The target was a Cu-Zn superoxide dismutase from Alphaproteobacteria.

Target sequence: MKTKLMACICGAALMTAPALAQDQSAMATFMNTEGEEVGSAELMQTEAGVEITATVSGLTEGEHGFHIHETGDCDPSNGFDSAGGHYNPTDNQHGFDNPEGPHAGDMENQVADVDGNLSADVVNDRVSLIEGEEGYLFDEDGSALMIHAEADDYMTDPGGDAGSRVACAVVEPADGM

Starting minibinder: LIEYLEYLLRLYEPFVEENPELKAARDIYDKARDYLREAEAADDPAESDFYARVAYYYLRSLGKYIEMYLAKQ

Backbone model:
Amino acid sequence: MKTKLMACICGAALMTAPALAQDQSAMATFMNTEGEEVGSAELMQTEAGVEITATVSGLTEGEHGFHIHETGDCDPSNGFDSAGGHYNPTDNQHGFDNPEGPHAGDMENQVADVDGNLSADVVNDRVSLIEGEEGYLFDEDGSALMIHAEADDYMTDPGGDAGSRVACAVVEPADGM
Amino acid sequence: LIEYLEYLLRLYEPFVEENPELKAARDIYDKARDYLREAEAADDPAESDFYARVAYYYLRSLGKYIEMYLAKQ
């Protein structure tokens, strides 16, 4: 009876934790252009899309462009040029206000407060954490989250005039992906 | 959508005016107001909808900014 009860509890915990969370989530750690860790993000697959929650410090007060880039490579020595352009598997133009847009990686601006702290919570329905789906973020090049110095204008191709890249985070599958 | 955005502008305006040192909040507010005016002026319904959605994104940013500011007071 005791062994049967312990097996049931373990089985339920194993079934719920590894199958649901690890197959459908990802993590990212932000670094600034000096290579210092400045924040983190969690990505979760939902029925509405990929939910991205992030906290980042050391930013200028105000709005910042917030995008997914096509290459999971955050090299601060080249200003994060290593991350490539916006994630764009459908060959669209930039911007929600562009009739030929948006990129899959385009998202709404995120705001930093007076202390330079940013808290993001967005859903992107053009990307996926599920292999085989359109917008899959873990192709051979991976992907990165990027925070820009300036606000995205939601229109101008290719980058919304968002300025330089100030924080970059490689998107990594959660354990067991 | 436009009526809701007009409501949000009115809701947030006192904060922006009472806190003139918070220039980021003013800048976000002004962008949202200007895009809402473009949405109201647009002849093409699709163009109007685009401008309204952009105004909405700026108002979400402003609402978040205000929330974070007040949490620290």
């Amino acid at each position: 009876m005791k062994t049967k009860l312990m097996a049931c509890i373990c089985g339920a915990a194993l079934m719920t934790a590894p199958a649901l969370a690890q197959d459908q989530s990802a993590m990212a750690t932000f670094m600034n252009t000096e290579g210092e860790e400045v924040g983190s993000a969690e990505l979760m697959q939902t029925e509405a899309g990929v939910e991205i929650t992030a906290t980042v410090s050391g930013l200028t007060e105000g709005e910042h462009g917030f995008h997914i880039h096509e290459t999971g490579d955050c090299d601060p020595s080249n200003g994060f040029d290593s991350a490539g352009g916006h994630y764009n598997p459908t060959d669209n133009q930039h911007g929600f206000d562009n009739p030929e847009g948006p990129h899959a990686g385009d998202m709404e601006n995120q705001v930093a407060d007076v202390d330079g702290n940013l808290s993001a919570d967005v859903v992107n329905d053009r990307v996926s954490l599920i292999e085989g789906e359109e917008g899959y973020l873990f192709d051979e090049d991976g992907s990165a989250l990027m925070i820009h110095a300036e606000a995205d204008d939601y229109m101008t191709d290719p980058g919304g005039d968002a300025g330089s890249r100030v924080a970059c985070a490689v998107v990594e599958p959660a354990d067991g992906m | 959508l436009i009526e809701y955005l007009e409501y949000l502008l009115r809701l947030y305006e006192p904060f922006v005016e009472e806190n003139p040192e918070l220039k980021a909040a003013r800048d976000i507010y002004d962008k949202a107001r200007d895009y809402l005016r473009e949405a109201e002026a647009a002849d093409d319904p699709a163009e109007s909808d685009f401008y309204a959605r952009v105004a909405y994104y700026y108002l979400r940013s402003l609402g978040k900014y205000i929330e974070m500011y007040l949490a620290k007071q």

All structures and changes in binding described here were computed, not measured.

The first candidate carried Y65F, and predicted affinity was maintained. The binder's Tyr65, on helix 3, had hydrogen-bonded to target Glu61 and rested against Val111. Phenylalanine lost Glu61 but kept Val111 and reached Asp113, while binder Tyr69 met target Val114. The new packing may have offset the missing hydroxyl. The starting design remained the reference, the best so far.

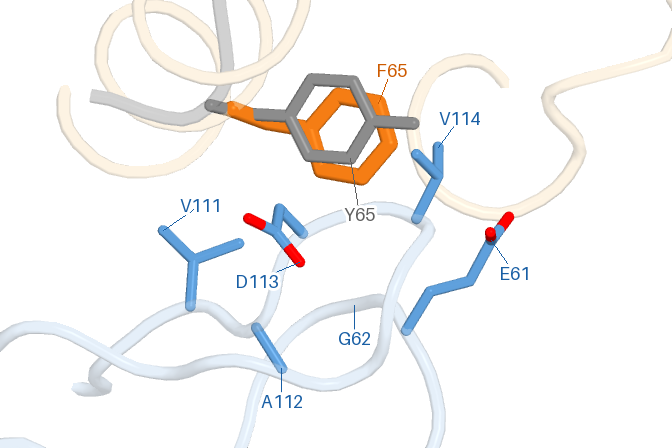
Y65F, with the old side chain gray, the new one orange, and target residues including Glu61, Val111 and Asp113 blue. The close-ups each come from a single predicted structure, whose polar contacts are dashed; a bond that most other predictions lack is treated as absent in the text.

The M68N variant was predicted to associate far less readily than the reference and was dropped. Met68 had lain against target Val111 and Asp113, whereas the variant could not be placed reliably. Asparagine was plausibly too short and polar for that patch.

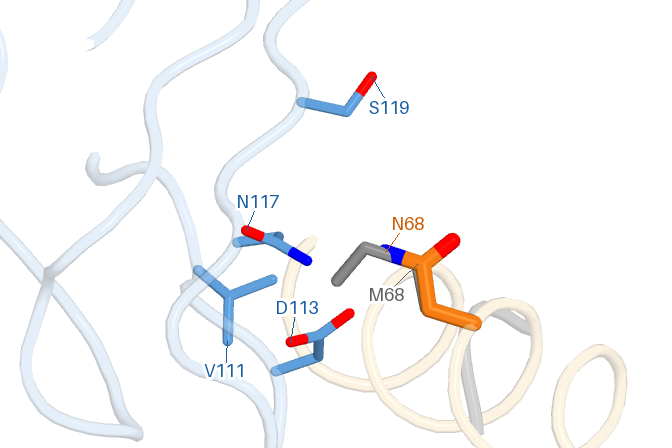
M68N beside target Val111, Asp113, Asn117 and Ser119.

With A24S and Y65L together, modelled binding was about as strong as in the reference. Ser24, on helix 2, hydrogen-bonded to target Glu61 where alanine had simply packed, but Leu65 only grazed target Glu61 and Val111. Binder Tyr51 gained target Asp97, and binder Lys64 lost target Ser119. Gains and losses may have cancelled, and neither substitution was kept.

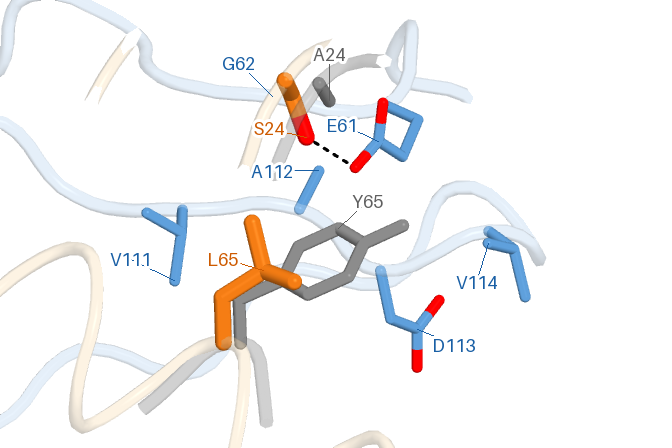
A24S and Y65L near target Glu61, Gly62 and Val111.

For Y58R, the predicted verdict was favorable. Tyr58, on helix 3, had leaned on target Glu63 and Tyr154. Arginine instead formed a salt bridge with Glu63, suggesting that this carboxylate preferred a direct polar partner. Binder Arg53 and Arg60 gained packing with target Asp97 and Glu108, respectively, while binder Val54 and Met68 lost target Tyr154 and Val111. This candidate became the reference.

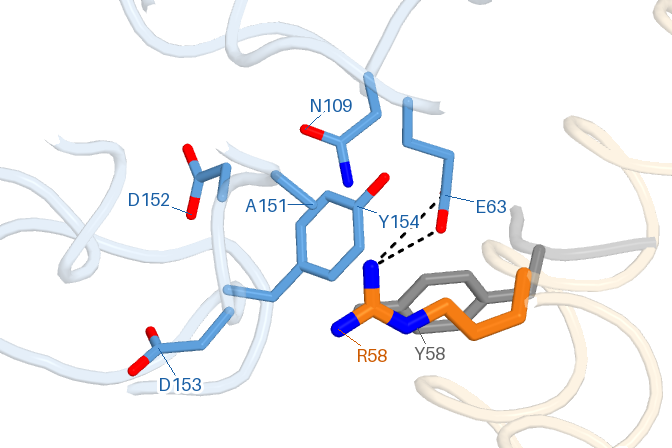
Y58R among target Glu63, Asn109, Asp153 and Tyr154.

Next came A24G, and computed affinity held steady. Alanine's packing against target Glu61 gave way to a backbone hydrogen bond with the same residue, apparently an even trade. Ala24 stayed.

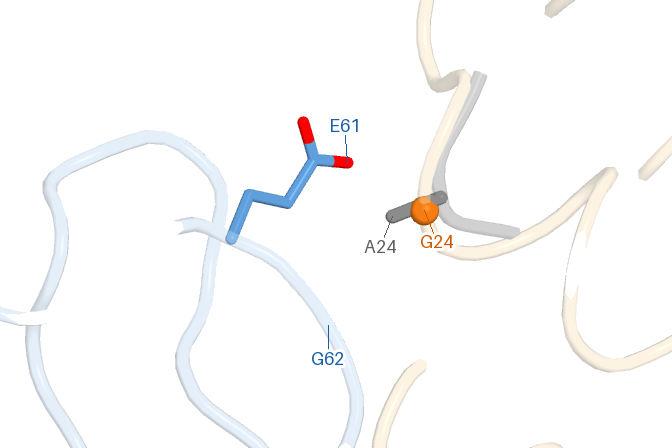
A24G next to target Glu61 and Gly62.

The R60K variant was expected to bind about as readily as the reference. Lysine kept the salt bridge from helix 3 to target Glu108 without arginine's additional packing, and binder Val54 and Met68 regained target Tyr154 and Val111. Either positive side chain seemed adequate, and Arg60 was retained.

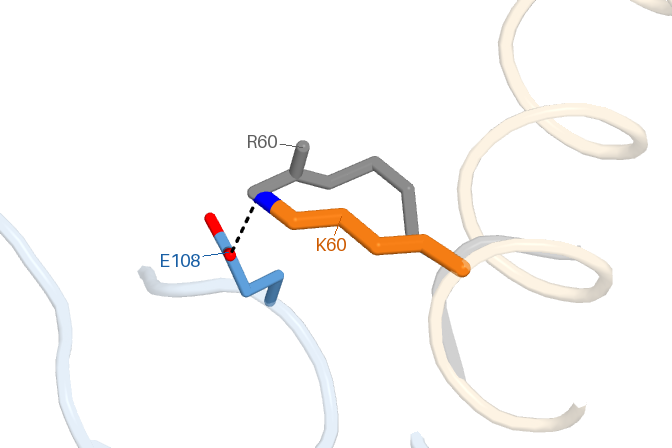
R60K with target Glu108.

In the candidate combining Y57F and M68L, predicted binding matched the reference. Phe57 touched the same target residues as tyrosine (Phe96, Glu108 and Tyr154), so the ring probably mattered more than the hydroxyl. Leu68 kept target Asp113. Nearby, binder Tyr69 and Lys72 gained packing contacts, while Arg53, Arg60 and Tyr65 lost some. The pair was not adopted.

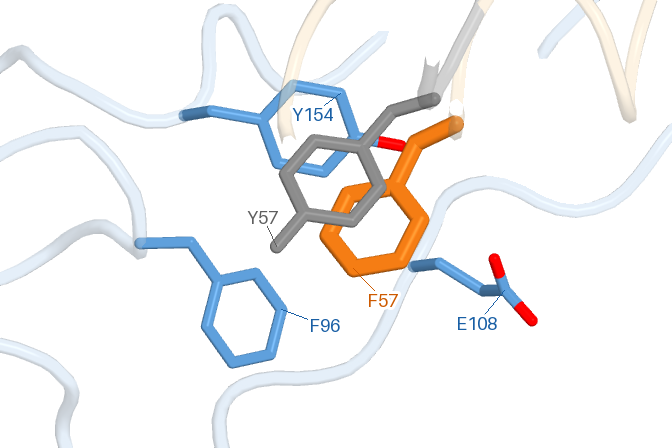
Y57F with target Phe96, Glu108 and Tyr154.

Turning to F50M, the computed verdict was favorable. Phe50, early in helix 3, had contacted target Asp97 and Met155, and methionine kept only Asp97. However, binder Tyr35 took up target Met155, and binder Met68 recovered target Val111. A flexible side chain may have let the helices settle better, though the local contacts alone did not explain the gain. Met50 joined Arg58 in the reference.

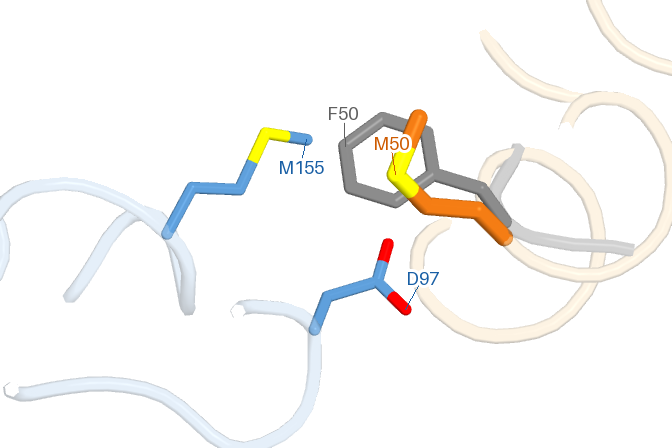
F50M beside target Asp97 and Met155.

Y65F was tried on this new background, and predicted affinity was essentially unchanged. The ring again gave up target Glu61, held Val111 and added Asp113, further suggesting that the hydrogen bond was dispensable. Tyr65 stayed.

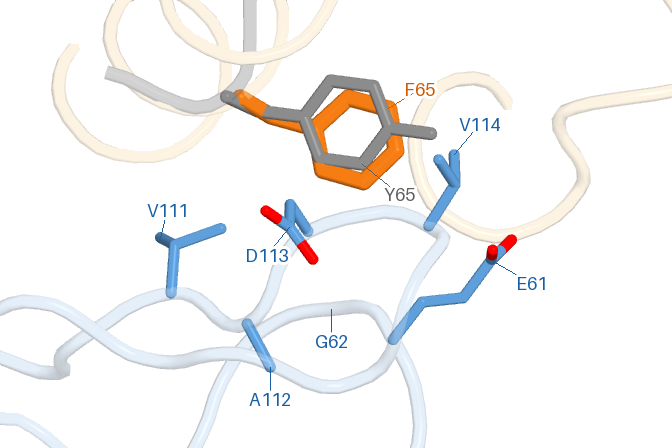
Y65F near target Glu61, Val111 and Asp113.

The V54I variant was modelled as associating about as readily as the reference. The larger side chain on helix 3 kept target Asp97 and exchanged Tyr154 for Met155, which binder Tyr35 released. Binder Arg60 also packed against target Glu108. Contacts seemed mostly redistributed, and the reference stood.

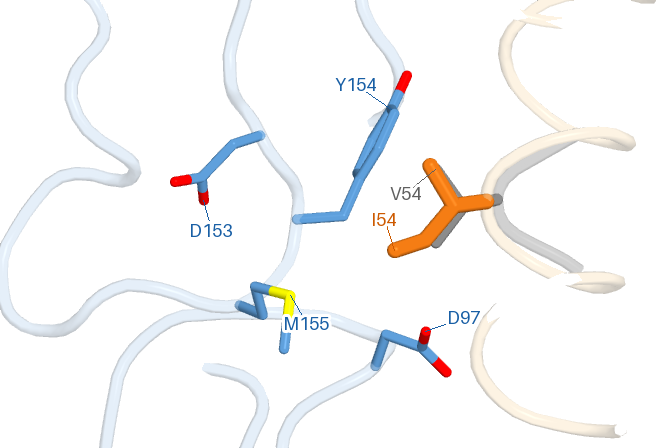
V54I among target Asp97, Tyr154 and Met155.

With R60K and M68Q, predicted binding was weaker than in the reference, so both were discarded. Lys60 preserved the salt bridge to target Glu108, but Gln68 merely brushed target Val111, Asp113 and Ser119. Since R60K alone had been neutral earlier, replacing methionine's hydrophobic packing with a polar amide was the likelier cause.

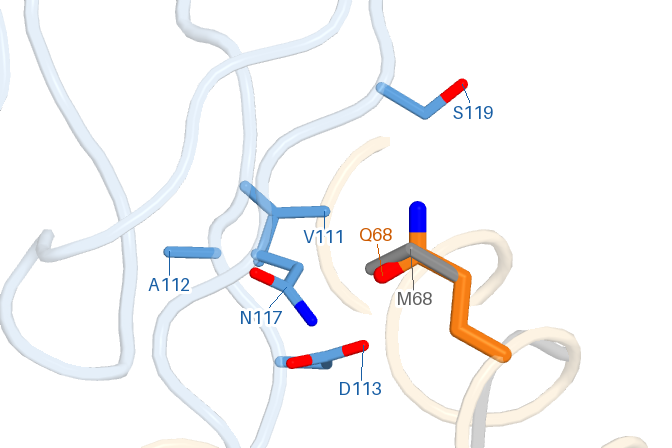
M68Q beside target Val111, Asp113 and Ser119.

For V54I with R58H, the prediction came out favorable. Ile54 reached target Met155 while keeping Asp97 and Tyr154, although binder Tyr35 lost its Met155 contact. His58 replaced arginine's salt bridge and packing at target Glu63 with a hydrogen bond. V54I alone had been neutral on the same reference, so histidine made the difference, at least alongside isoleucine. Perhaps its compact ring satisfied Glu63 while leaving room one helical turn away. Both substitutions entered the reference.

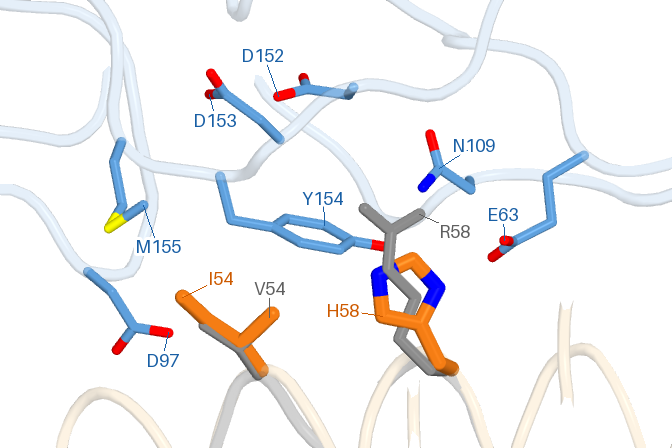
V54I and R58H with target Glu63, Asp97, Tyr154 and Met155.

E18Q and E38A followed, and expected affinity was maintained. These positions, on helices 1 and 2, had no lasting contact with the target before or after. Removing negative charge there brought no evident benefit, and neither substitution was kept.

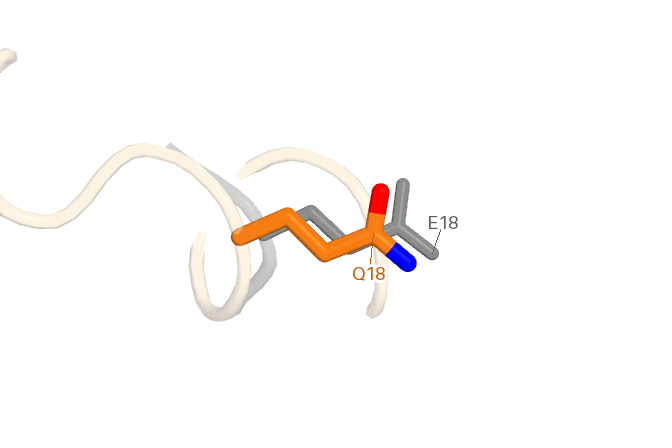
E18Q, with no target residue close enough to be drawn.

The I28L variant was predicted to bind less readily than the reference. Either isomer on helix 2 lay against target Glu63, but with leucine, binder Arg53 lost its packing on target Asp97 and binder Ile54 lost target Met155. The different branching may have shifted the neighboring helix. Ile28 stayed.

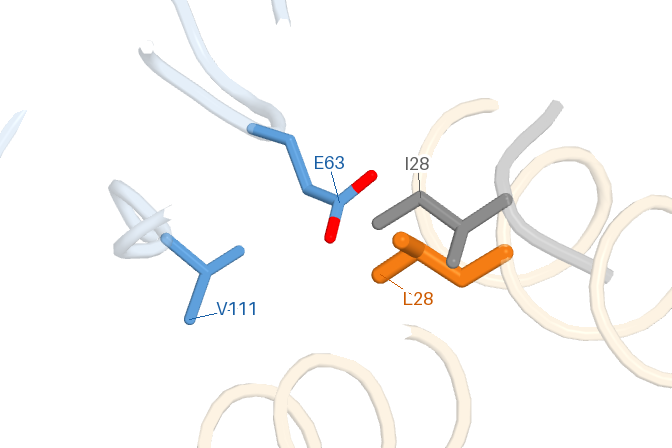
I28L near target Glu63 and Val111.

In the A46E variant, computed binding was as strong as in the reference. Neither residue at this helix 3 position engaged the target consistently, which probably explained the indifference. The substitution was left out.

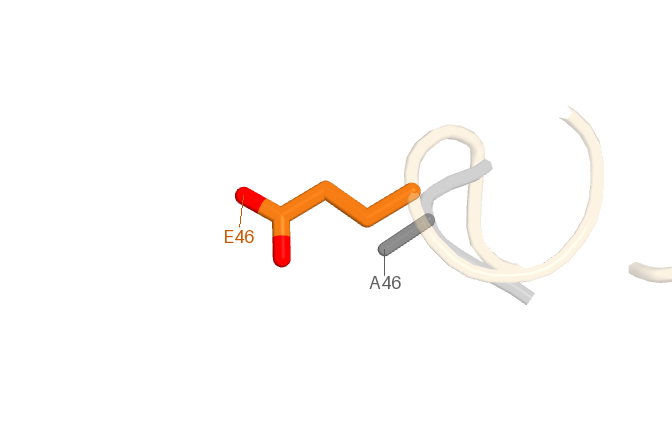
A46E, with no target residue near enough to show.

For A24L with M68L, the modelled verdict was strongly unfavorable, and the reference was kept. Leu24 contacted target Gly62 instead of Glu61, and Leu68 held target Asp113 but lost Val111. Binder Arg53 lost its salt bridge and packing with target Asp97, and binder Met50 lost target Met155, despite new contacts from binder Tyr35, Ile54 and His58. M68L had been tolerated alongside Y57F, so bulk at position 24 was the main suspect, but neither substitution was tested alone.

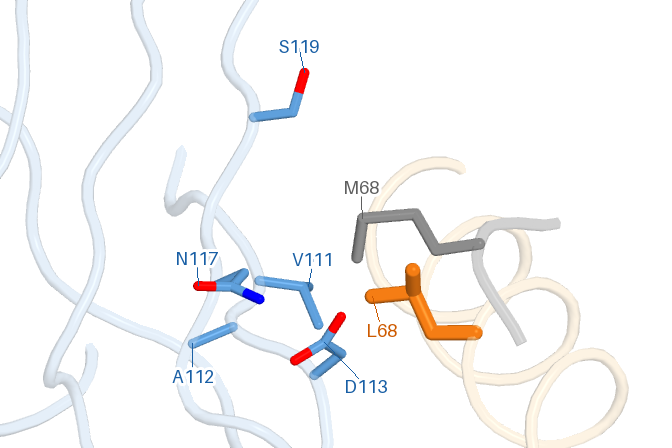
M68L beside target Val111, Asp113 and Ser119.

With Y65K, predicted affinity worsened sharply. Tyr65 had covered target Glu61, Val111 and Asp113, while the lysine variant yielded no trustworthy binding geometry and was dropped. Since phenylalanine and leucine had been tolerated, the position seemed to need hydrophobic character despite the nearby acids.

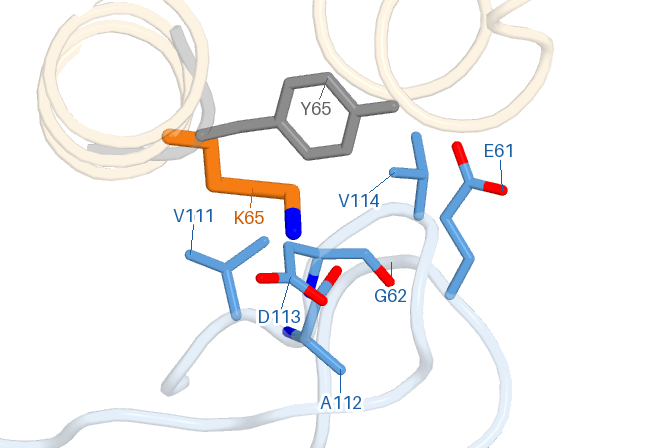
Y65K laid onto the earlier design's pose, near target Glu61, Val111 and Asp113.

The best design carried F50M, V54I and Y58H. It was predicted to bind far better than the start, with a confidently modelled interface.

Final sequence: LIEYLEYLLRLYEPFVEENPELKAARDIYDKARDYLREAEAADDPAESDMYARIAYYHLRSLGKYIEMYLAKQ

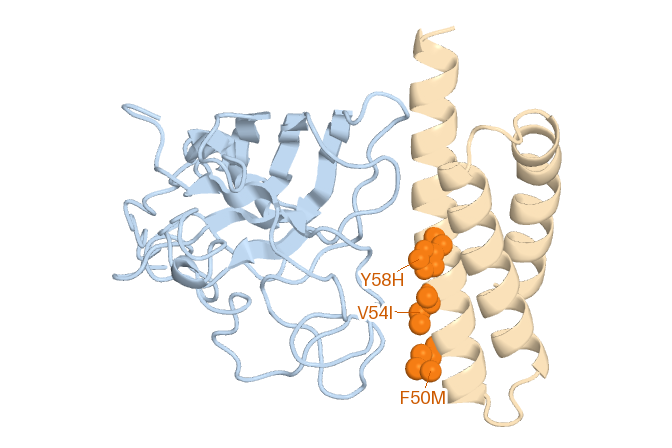
The final complex, with the target pale blue, the binder pale orange and side chains differing from the start as orange spheres.

Overall, the predictions favored a helix offering hydrophobic packing and polar partners to the target's acidic loops. At one end, binder Met50, Ile54 and an aromatic ring at 57 covered the patch formed by target Phe96, Asp97, Tyr154 and Met155. At the other, a hydrophobic residue at 65 and methionine at 68 covered target Val111 and Asp113. Between them, target Glu63 was best served by binder Ile28 and a hydrogen bond from His58, paired with Ile54, while target Glu108 accepted arginine or lysine at binder position 60.

Other modelled contacts were never varied: binder Arg53 with target Asp97, binder Ser61 with target Glu63, binder Lys64 with target Val111 and Ser119, and binder Lys72 with target Asp113 and Asp115.

The predictions argued against polar amides at binder position 68, lysine at 65, leucine at 28 and, less certainly, bulk at 24, where small residues were tolerated. Changing charge away from the interface offered no predicted gain.